The target is the damage-inducible protein DinB from an unclassified Pedobacter.

Target sequence: MTEKEITDYTKVADQYIIAIFNQSTVAQPEAAQLFSHVLNAQHIWGKRMLGLRPLYGVWELHSQEDFNKISEENFKLIYLALSETTSDQVIYYHNSKGIRYENRVDEILLHLFNHSTYHRGQVVTLLKKAGFEPPVTDYIILKRDQLL

Starting minibinder: MSELFKQLKSLNQQAHQEFPERLEKGELDKEEAKELMKEYKKKAIEIYEENIKDADDEDSEKFKTTFEHFIEDMKNFYEDILKLIDEKEGKNQ

A model of the two together, with the target as the first chain:
Amino acid sequence: MTEKEITDYTKVADQYIIAIFNQSTVAQPEAAQLFSHVLNAQHIWGKRMLGLRPLYGVWELHSQEDFNKISEENFKLIYLALSETTSDQVIYYHNSKGIRYENRVDEILLHLFNHSTYHRGQVVTLLKKAGFEPPVTDYIILKRDQLL
Amino acid sequence: MSELFKQLKSLNQQAHQEFPERLEKGELDKEEAKELMKEYKKKAIEIYEENIKDADDEDSEKFKTTFEHFIEDMKNFYEDILKLIDEKEGKNQ
């Protein structure tokens, strides 16, 4: 499994969710809060992999109209980080309380994939209840259909 | 790791060390902080310009993105330094 492949999947799967937010004329505040959380994590870990300080808090709220821009910036950042690191490189960082931690790049990328997948399920459930058609974002289906 | 990234990371680490050190020693007011940040920003620009000079299109976009992230970090760090200077001056008023 390549780090690029997992990153590409996460980006494409998130784009399907963003498309639903873009077609909505009514605010979806609960879903938007969860998707903001997905975007924040991507930004935070992308910055950490580069040794830079995050700009967003873990629960910072973004407007739905900004989701596509933030997602594009996040994946640009993550691809940059992949180009400047190796899978087994250890990343040192501090949490919001100033406590020092470390994780390998491959652990961070697994976390980002898992984190987005987990919350994307929650977001889809909320959007389905609001009347939107849930997208098909199963990895194997997107791969099989050459959408990755 | 690209040479641009190594050079910008090293410069940024120097800034993150020097500003707090001078502030702790009481050797950094707002005007001194402004001039010191201008010096760091100038060095970052020089690093960027030297590396972009012969870069192809793919490397040029990567280098631009890298440079923008480091400049953003320096600007936000500078804002934090200004707040710390204000807090010290506010306590003396």
């Amino acid at each position: 499994m390549t780090e690029k492949e997992i990153t590409d999947y996460t980006k494409v799967a998130d784009q399907y969710i963003i498309a639903i937010f873009n077609q909505s004329t009514v605010a979806q505040p609960e879903a938007a809060q969860l998707f903001s959380h997905v975007l924040n994590a991507q930004h935070i870990w992308g910055k950490r992999m580069l040794g830079l300080r995050p700009l967003y808090g873990v629960w910072e709220l973004h407007s739905q109209e900004d989701f596509n821009k933030i997602s594009e910036e996040n994946f640009k950042l993550i691809y940059l980080a992949l180009s400047e690191t190796t899978s087994d490189q250890v990343i040192y960082y501090h949490n919001s309380k100033g406590i020092r931690y470390e994780n390998r790049v491959d652990e961070i990328l697994l976390h980002l994939f898992n984190h987005s997948t987990y919350h994307r399920g929650q977001v889809v459930t909320l959007l389905k209840k609001a009347g939107f058609e849930p997208p098909v974002t199963d990895y194997i289906i997107l791969k099989r259909d050459q959408l990755l | 790791m690209s040479e641009l990234f190594k050079q910008l990371k090293s410069l940024n680490q120097q800034a993150h060390q020097e500003f707090p050190e001078r502030l702790e020693k009481g050797e950094l007011d707002k005007e001194e902080a402004k001039e010191l940040m201008k010096e760091y920003k100038k060095k970052a620009i020089e690093i960027y310009e030297e590396n972009i000079k012969d870069a192809d299109d793919e490397d040029s976009e990567k280098f631009k993105t890298t440079f923008e992230h480091f400049i953003e970090d320096m600007k936000n760090f500078y804002e934090d330094i200004l707040k710390l200077i204000d807090e010290k001056e506010g306590k003396n008023q």

Every structure and binding effect here comes from computation, and none has been measured.

Round one makes two edits in the binder's third helix, K62->L and E72->Y, and the modelled interaction gets much weaker. Binder K62 had formed a salt bridge with target E84, hydrogen-bonded to S83 and rested against L80, while binder E72 had paired with target K47. With both charges gone, the binder has no reliable placement. The lost pairings are a plausible cause, though we can't divide the blame.

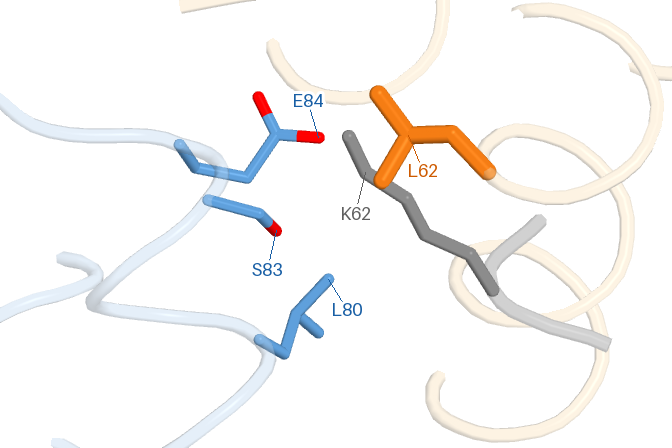
K62->L beside target L80, S83 and E84, with the old side chain gray, the new one orange and the target's residues blue. Only one of the repeated predictions is pictured each time, with dashes for its possible hydrogen bonds; the description keeps to bonds found in a majority of the models.

Back on the starting design, round two tries F5->Y in the first helix with K62->V. This is predicted to bind far worse. Binder F5 had lain against target L50 and E84, and tyrosine keeps that ring, whereas valine has neither the reach nor the charge of lysine. That makes K62 the likelier loss, but the complex is too uncertain to inspect.

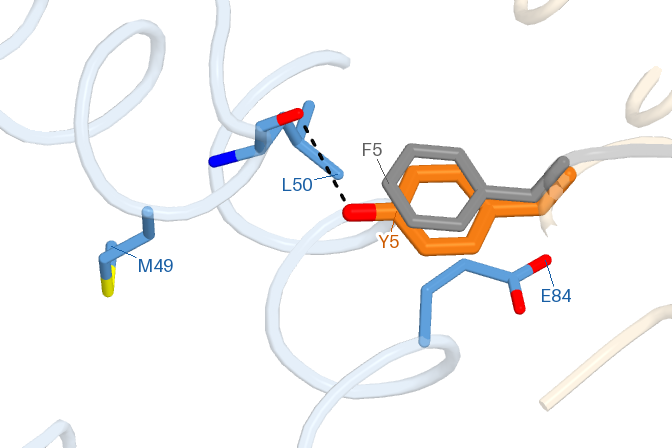
F5->Y near target M49, L50 and E84.

Round three combines M1->Q, at the binder's amino terminus, with N76->S in the third helix. The modelled interaction gets stronger. Both old residues only grazed the target. Now Q1 lies against target E84 and hydrogen-bonds to its backbone, while S76 hydrogen-bonds to target R53 through both backbone and side chain. Either edit could be responsible, and we carry both forward in the best design so far.

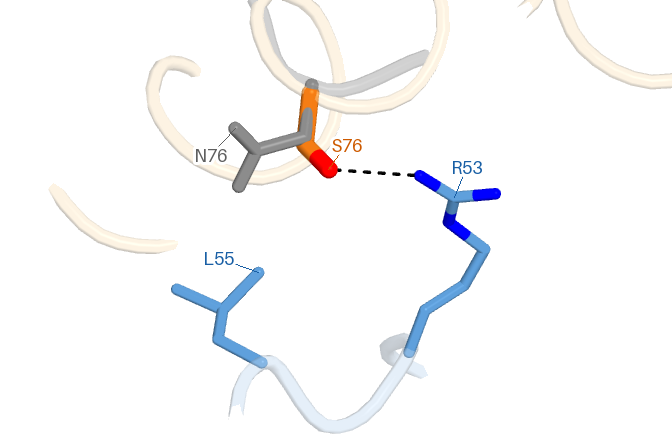
N76->S with target R53 and L55.

In round four, D73->V and S76->A, both in the third helix, make the modelled interaction much weaker. Binder D73 had sat against target L52 and hydrogen-bonded to the backbone of R53. Neither new side chain can form hydrogen bonds, and both hardly reach the target. The binder shifts, and its E61 and K62 lose contacts too, suggesting that the bonds around target R53 help position the whole helix.

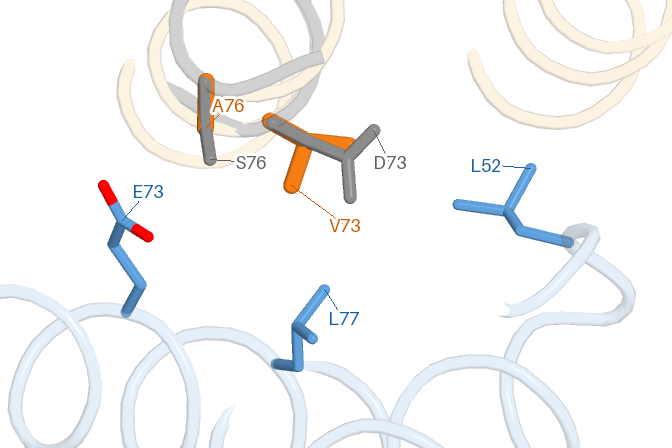
D73->V and S76->A near target L52, E73 and L77, with the old binder laid onto the new pose.

Round five brings H16->Y in the first helix and T66->I in the third, and the design is predicted to bind worse. Tyrosine leans on target R53 as histidine did. Isoleucine makes fuller contact with target L80, but the neighboring binder T65 loses its own contact there. This exchange doesn't clearly explain the decline.

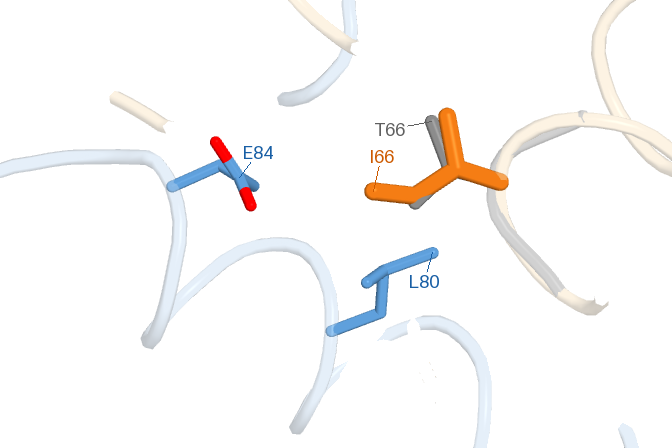
T66->I beside target L80 and E84.

With N12->Q in the first helix and D73->E, round six is predicted to bind far worse. Binder Q12 and K9 gain hydrogen bonds to the backbone of target G51, and the glutamate keeps the bond to the backbone of target R53. Binder S76, however, loses a hydrogen bond to that arginine. Perhaps the longer acid fits poorly here, but the contacts scarcely account for so large a drop.

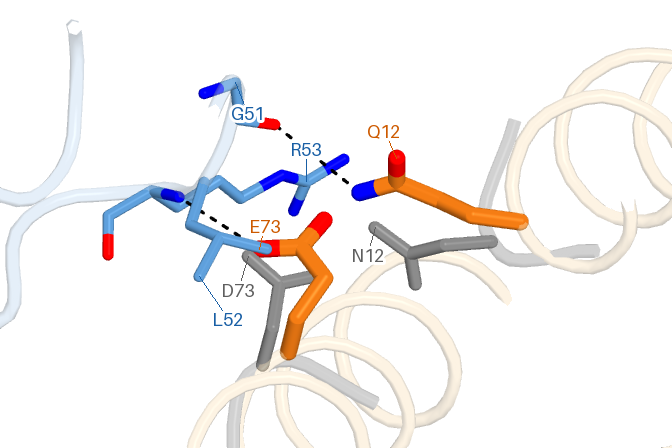
D73->E and N12->Q with target G51, L52 and R53.

Round seven pairs S2->A, in the binder's opening loop, with E72->Q. The modelled interaction stays about the same. Alanine still bonds to target E84 through its backbone, and glutamine replaces the salt bridge to target K47 with a hydrogen bond while staying against L55. So the hydroxyl at binder position 2 and the charge at 72 look dispensable. With no gain, we stay with the round three design.

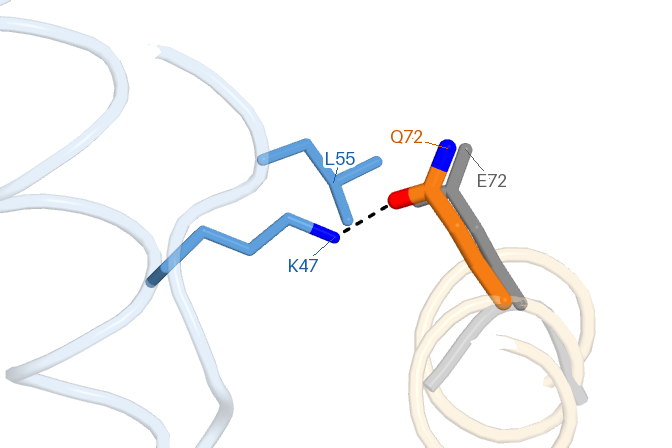
E72->Q beside target K47 and L55.

Round eight tests T65->V and D73->Q in the third helix, and the modelled interaction weakens sharply. Valine touches target K76 and L80 just as threonine did, and glutamine keeps the hydrogen bond to the backbone of target R53. The losses lie elsewhere: binder E61 gives up its salt bridge to target K76, and binder K62 loses its packing against target L80 and its bond to S83. Either edit may be disturbing how the helix sits.

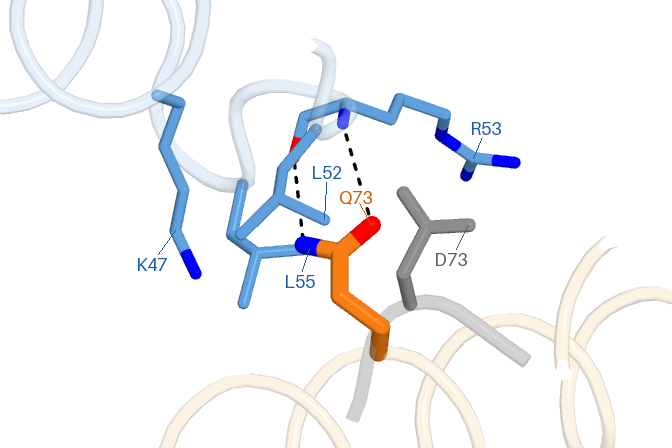
D73->Q among target K47, L52, R53 and L55.

Next, in round nine, come S2->L and S76->T, which leave a design predicted to bind much worse. Leucine keeps the backbone bond to target E84 and adds packing there. Threonine still hydrogen-bonds to target R53, but without the backbone bond that serine made. Meanwhile binder K62 loses contacts with target L80, S83 and E84. Crowding near E84 is one possible reason, and the branched threonine is another.

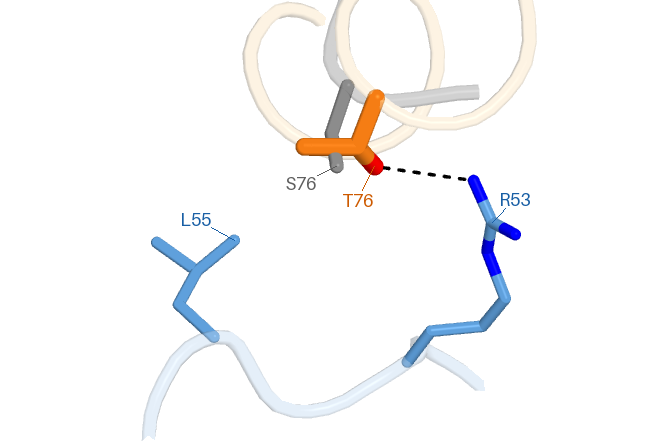
S76->T next to target R53 and L55.

Round ten puts S76->L and D80->W into the third helix, and predicted binding is essentially unchanged. Leucine trades hydrogen bonds for packing against target R53 and L55. Tryptophan gives up the salt bridge to R53 and finds no lasting contact, while binder H16 picks up a hydrogen bond to that arginine. Gains and losses may cancel, so neither S76 nor D80 seems essential. These edits aren't kept.

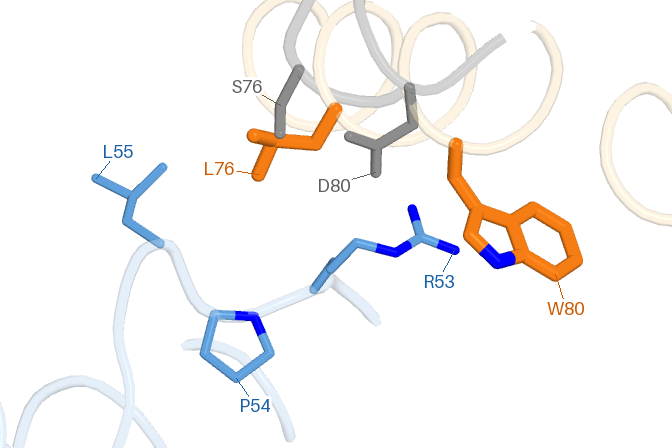
S76->L and D80->W with target R53, P54 and L55.

In round eleven, F5->Y returns alongside F77->L in the third helix. The design is predicted to bind about as well as the best design so far, which stays in place. Tyrosine preserves the packing against target L50 and E84 and adds a hydrogen bond to the L50 backbone, while leucine largely loses the ring's contact with target R53. Tyrosine thus seems tolerable, which points again to K62->V as the trouble in round two.

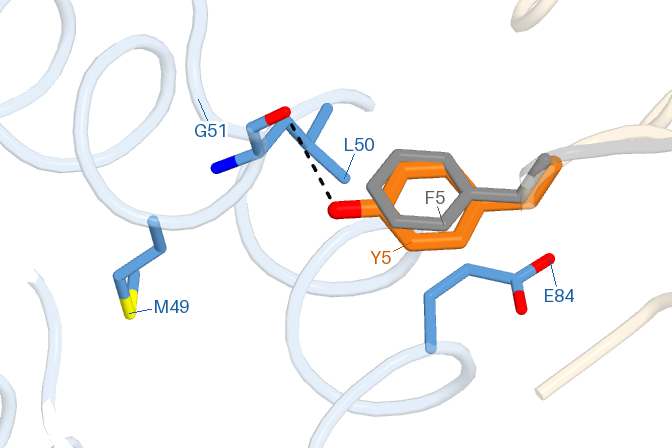
F5->Y among target M49, L50, G51 and E84.

Round twelve tries D73->F with F77->L, and the modelled interaction gets weaker. The binder docks differently, with its F73 against target L50, K76, L77 and L80, and its own L77 against target L55. The new ring finds hydrophobic company, but that apparently doesn't repay the loss of the original arrangement, where aspartate bonded to the target's backbone.

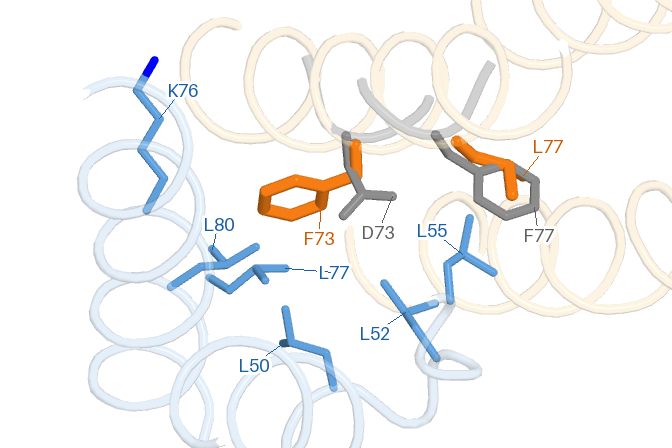
D73->F and F77->L with target L50, L52, L55, K76, L77 and L80, the old binder laid onto the new pose.

For round thirteen the edits are K62->F and D73->T, and the design is predicted to bind far worse. No dependable binding arrangement emerges, so we can reason only from what is removed. Phenylalanine cannot reproduce the lysine's polar bonds to target S83 and E84, and threonine lacks the carboxylate that sat by target R53.

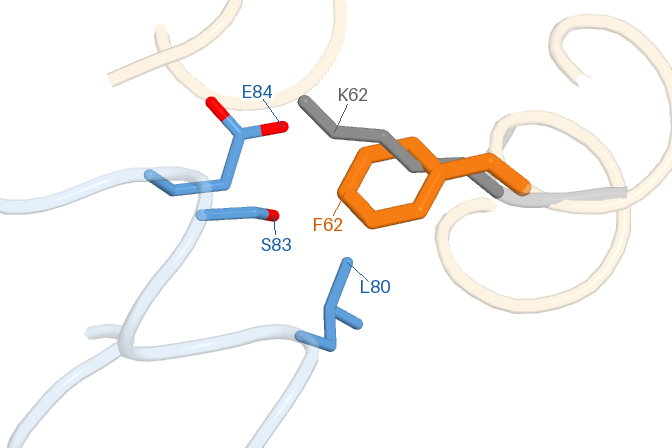
K62->F near target L80, S83 and E84, with the variant laid onto the earlier design's pose.

Round fourteen makes F70->I and D73->S, a turn apart on the third helix. The modelled interaction weakens. Both original residues pressed against target L52, and both smaller replacements only brush it. The hydrogen bond to the backbone of target R53 disappears, as does the salt bridge from binder K62 to target E84. Covering L52 may therefore matter, though we can't separate that from the polar losses.

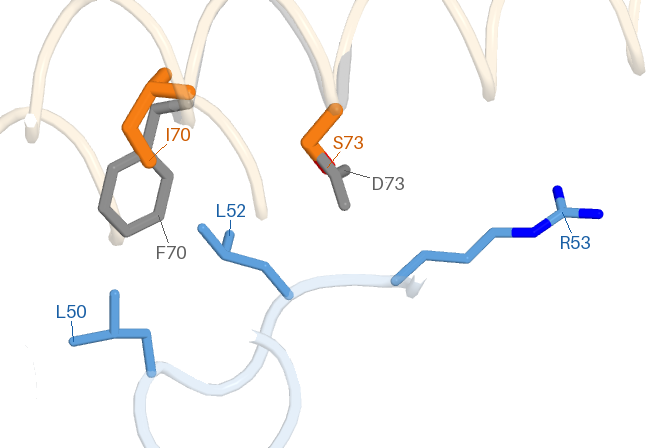
D73->S and F70->I beside target L50, L52 and R53.

Round fifteen combines H16->N in the first helix with H69->F in the third, and the design is predicted to bind better. Asparagine hydrogen-bonds to target R53, where histidine simply leaned on it. Phenylalanine gives up a hydrogen bond to target K47 but lies against K76 as well as L77, plausibly suiting the leucine and the lysine's hydrocarbon stem. The gain comes even though binder E61 and T65 lose their contacts. Neither edit is tested alone, and both join the best design so far.

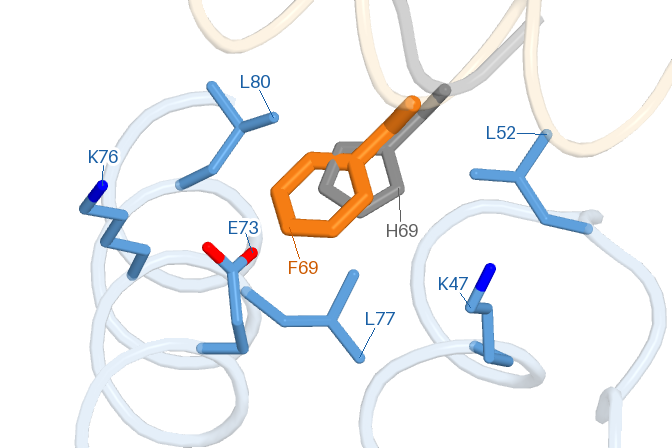
H69->F among target K47, L52, E73, K76, L77 and L80.

From that design, round sixteen tries K62->Q and D73->K. The modelled interaction becomes far weaker. Glutamine removes the charge that paired with target E84. Binder D73 had a salt bridge to target R53, so lysine there would put one positive charge near another. That is a likely explanation, but the binder can't be placed with any certainty, and both edits are dropped.

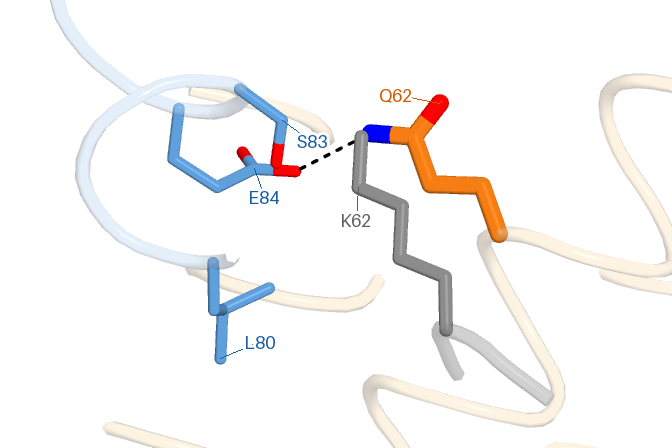
K62->Q with target L80, S83 and E84.

The best design overall is the one from round fifteen. It carries M1->Q, H16->N, H69->F and N76->S, has a confidently modelled interface, and is predicted to bind far better than the start.

Final sequence: QSELFKQLKSLNQQANQEFPERLEKGELDKEEAKELMKEYKKKAIEIYEENIKDADDEDSEKFKTTFEFFIEDMKSFYEDILKLIDEKEGKNQ

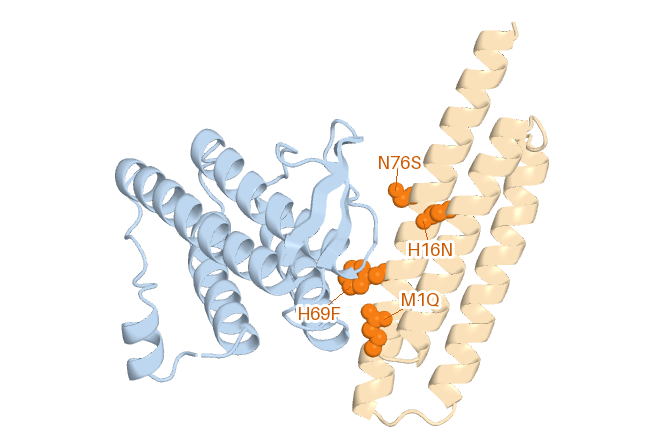
The whole final complex, with the target pale blue, the binder pale orange and the side chains that differ from the start as orange spheres.

So what does this target want? The predictions favor charged anchors on the binder's third helix: lysine at 62, reaching target L80, S83 and E84, and aspartate at 73, meeting target L52 and R53. Between them, they favor aromatic rings, with F69 against target K76 and L77, and F70 over target L52.

Around that core, the favored design holds target E84 with Q1 and S2, sets an aromatic residue at position 5 against target L50, and meets target R53 with a polar N16 and the ring of F77. Binder position 72 appears to accept glutamate or glutamine opposite target K47, and 76 and 80 allow some latitude.

Above all, the predictions argue against replacing binder K62 or D73, whether with a hydrophobic residue or a polar one. Those edits always come with a second edit, but every design containing one is predicted to bind worse, even when aspartate merely becomes glutamate.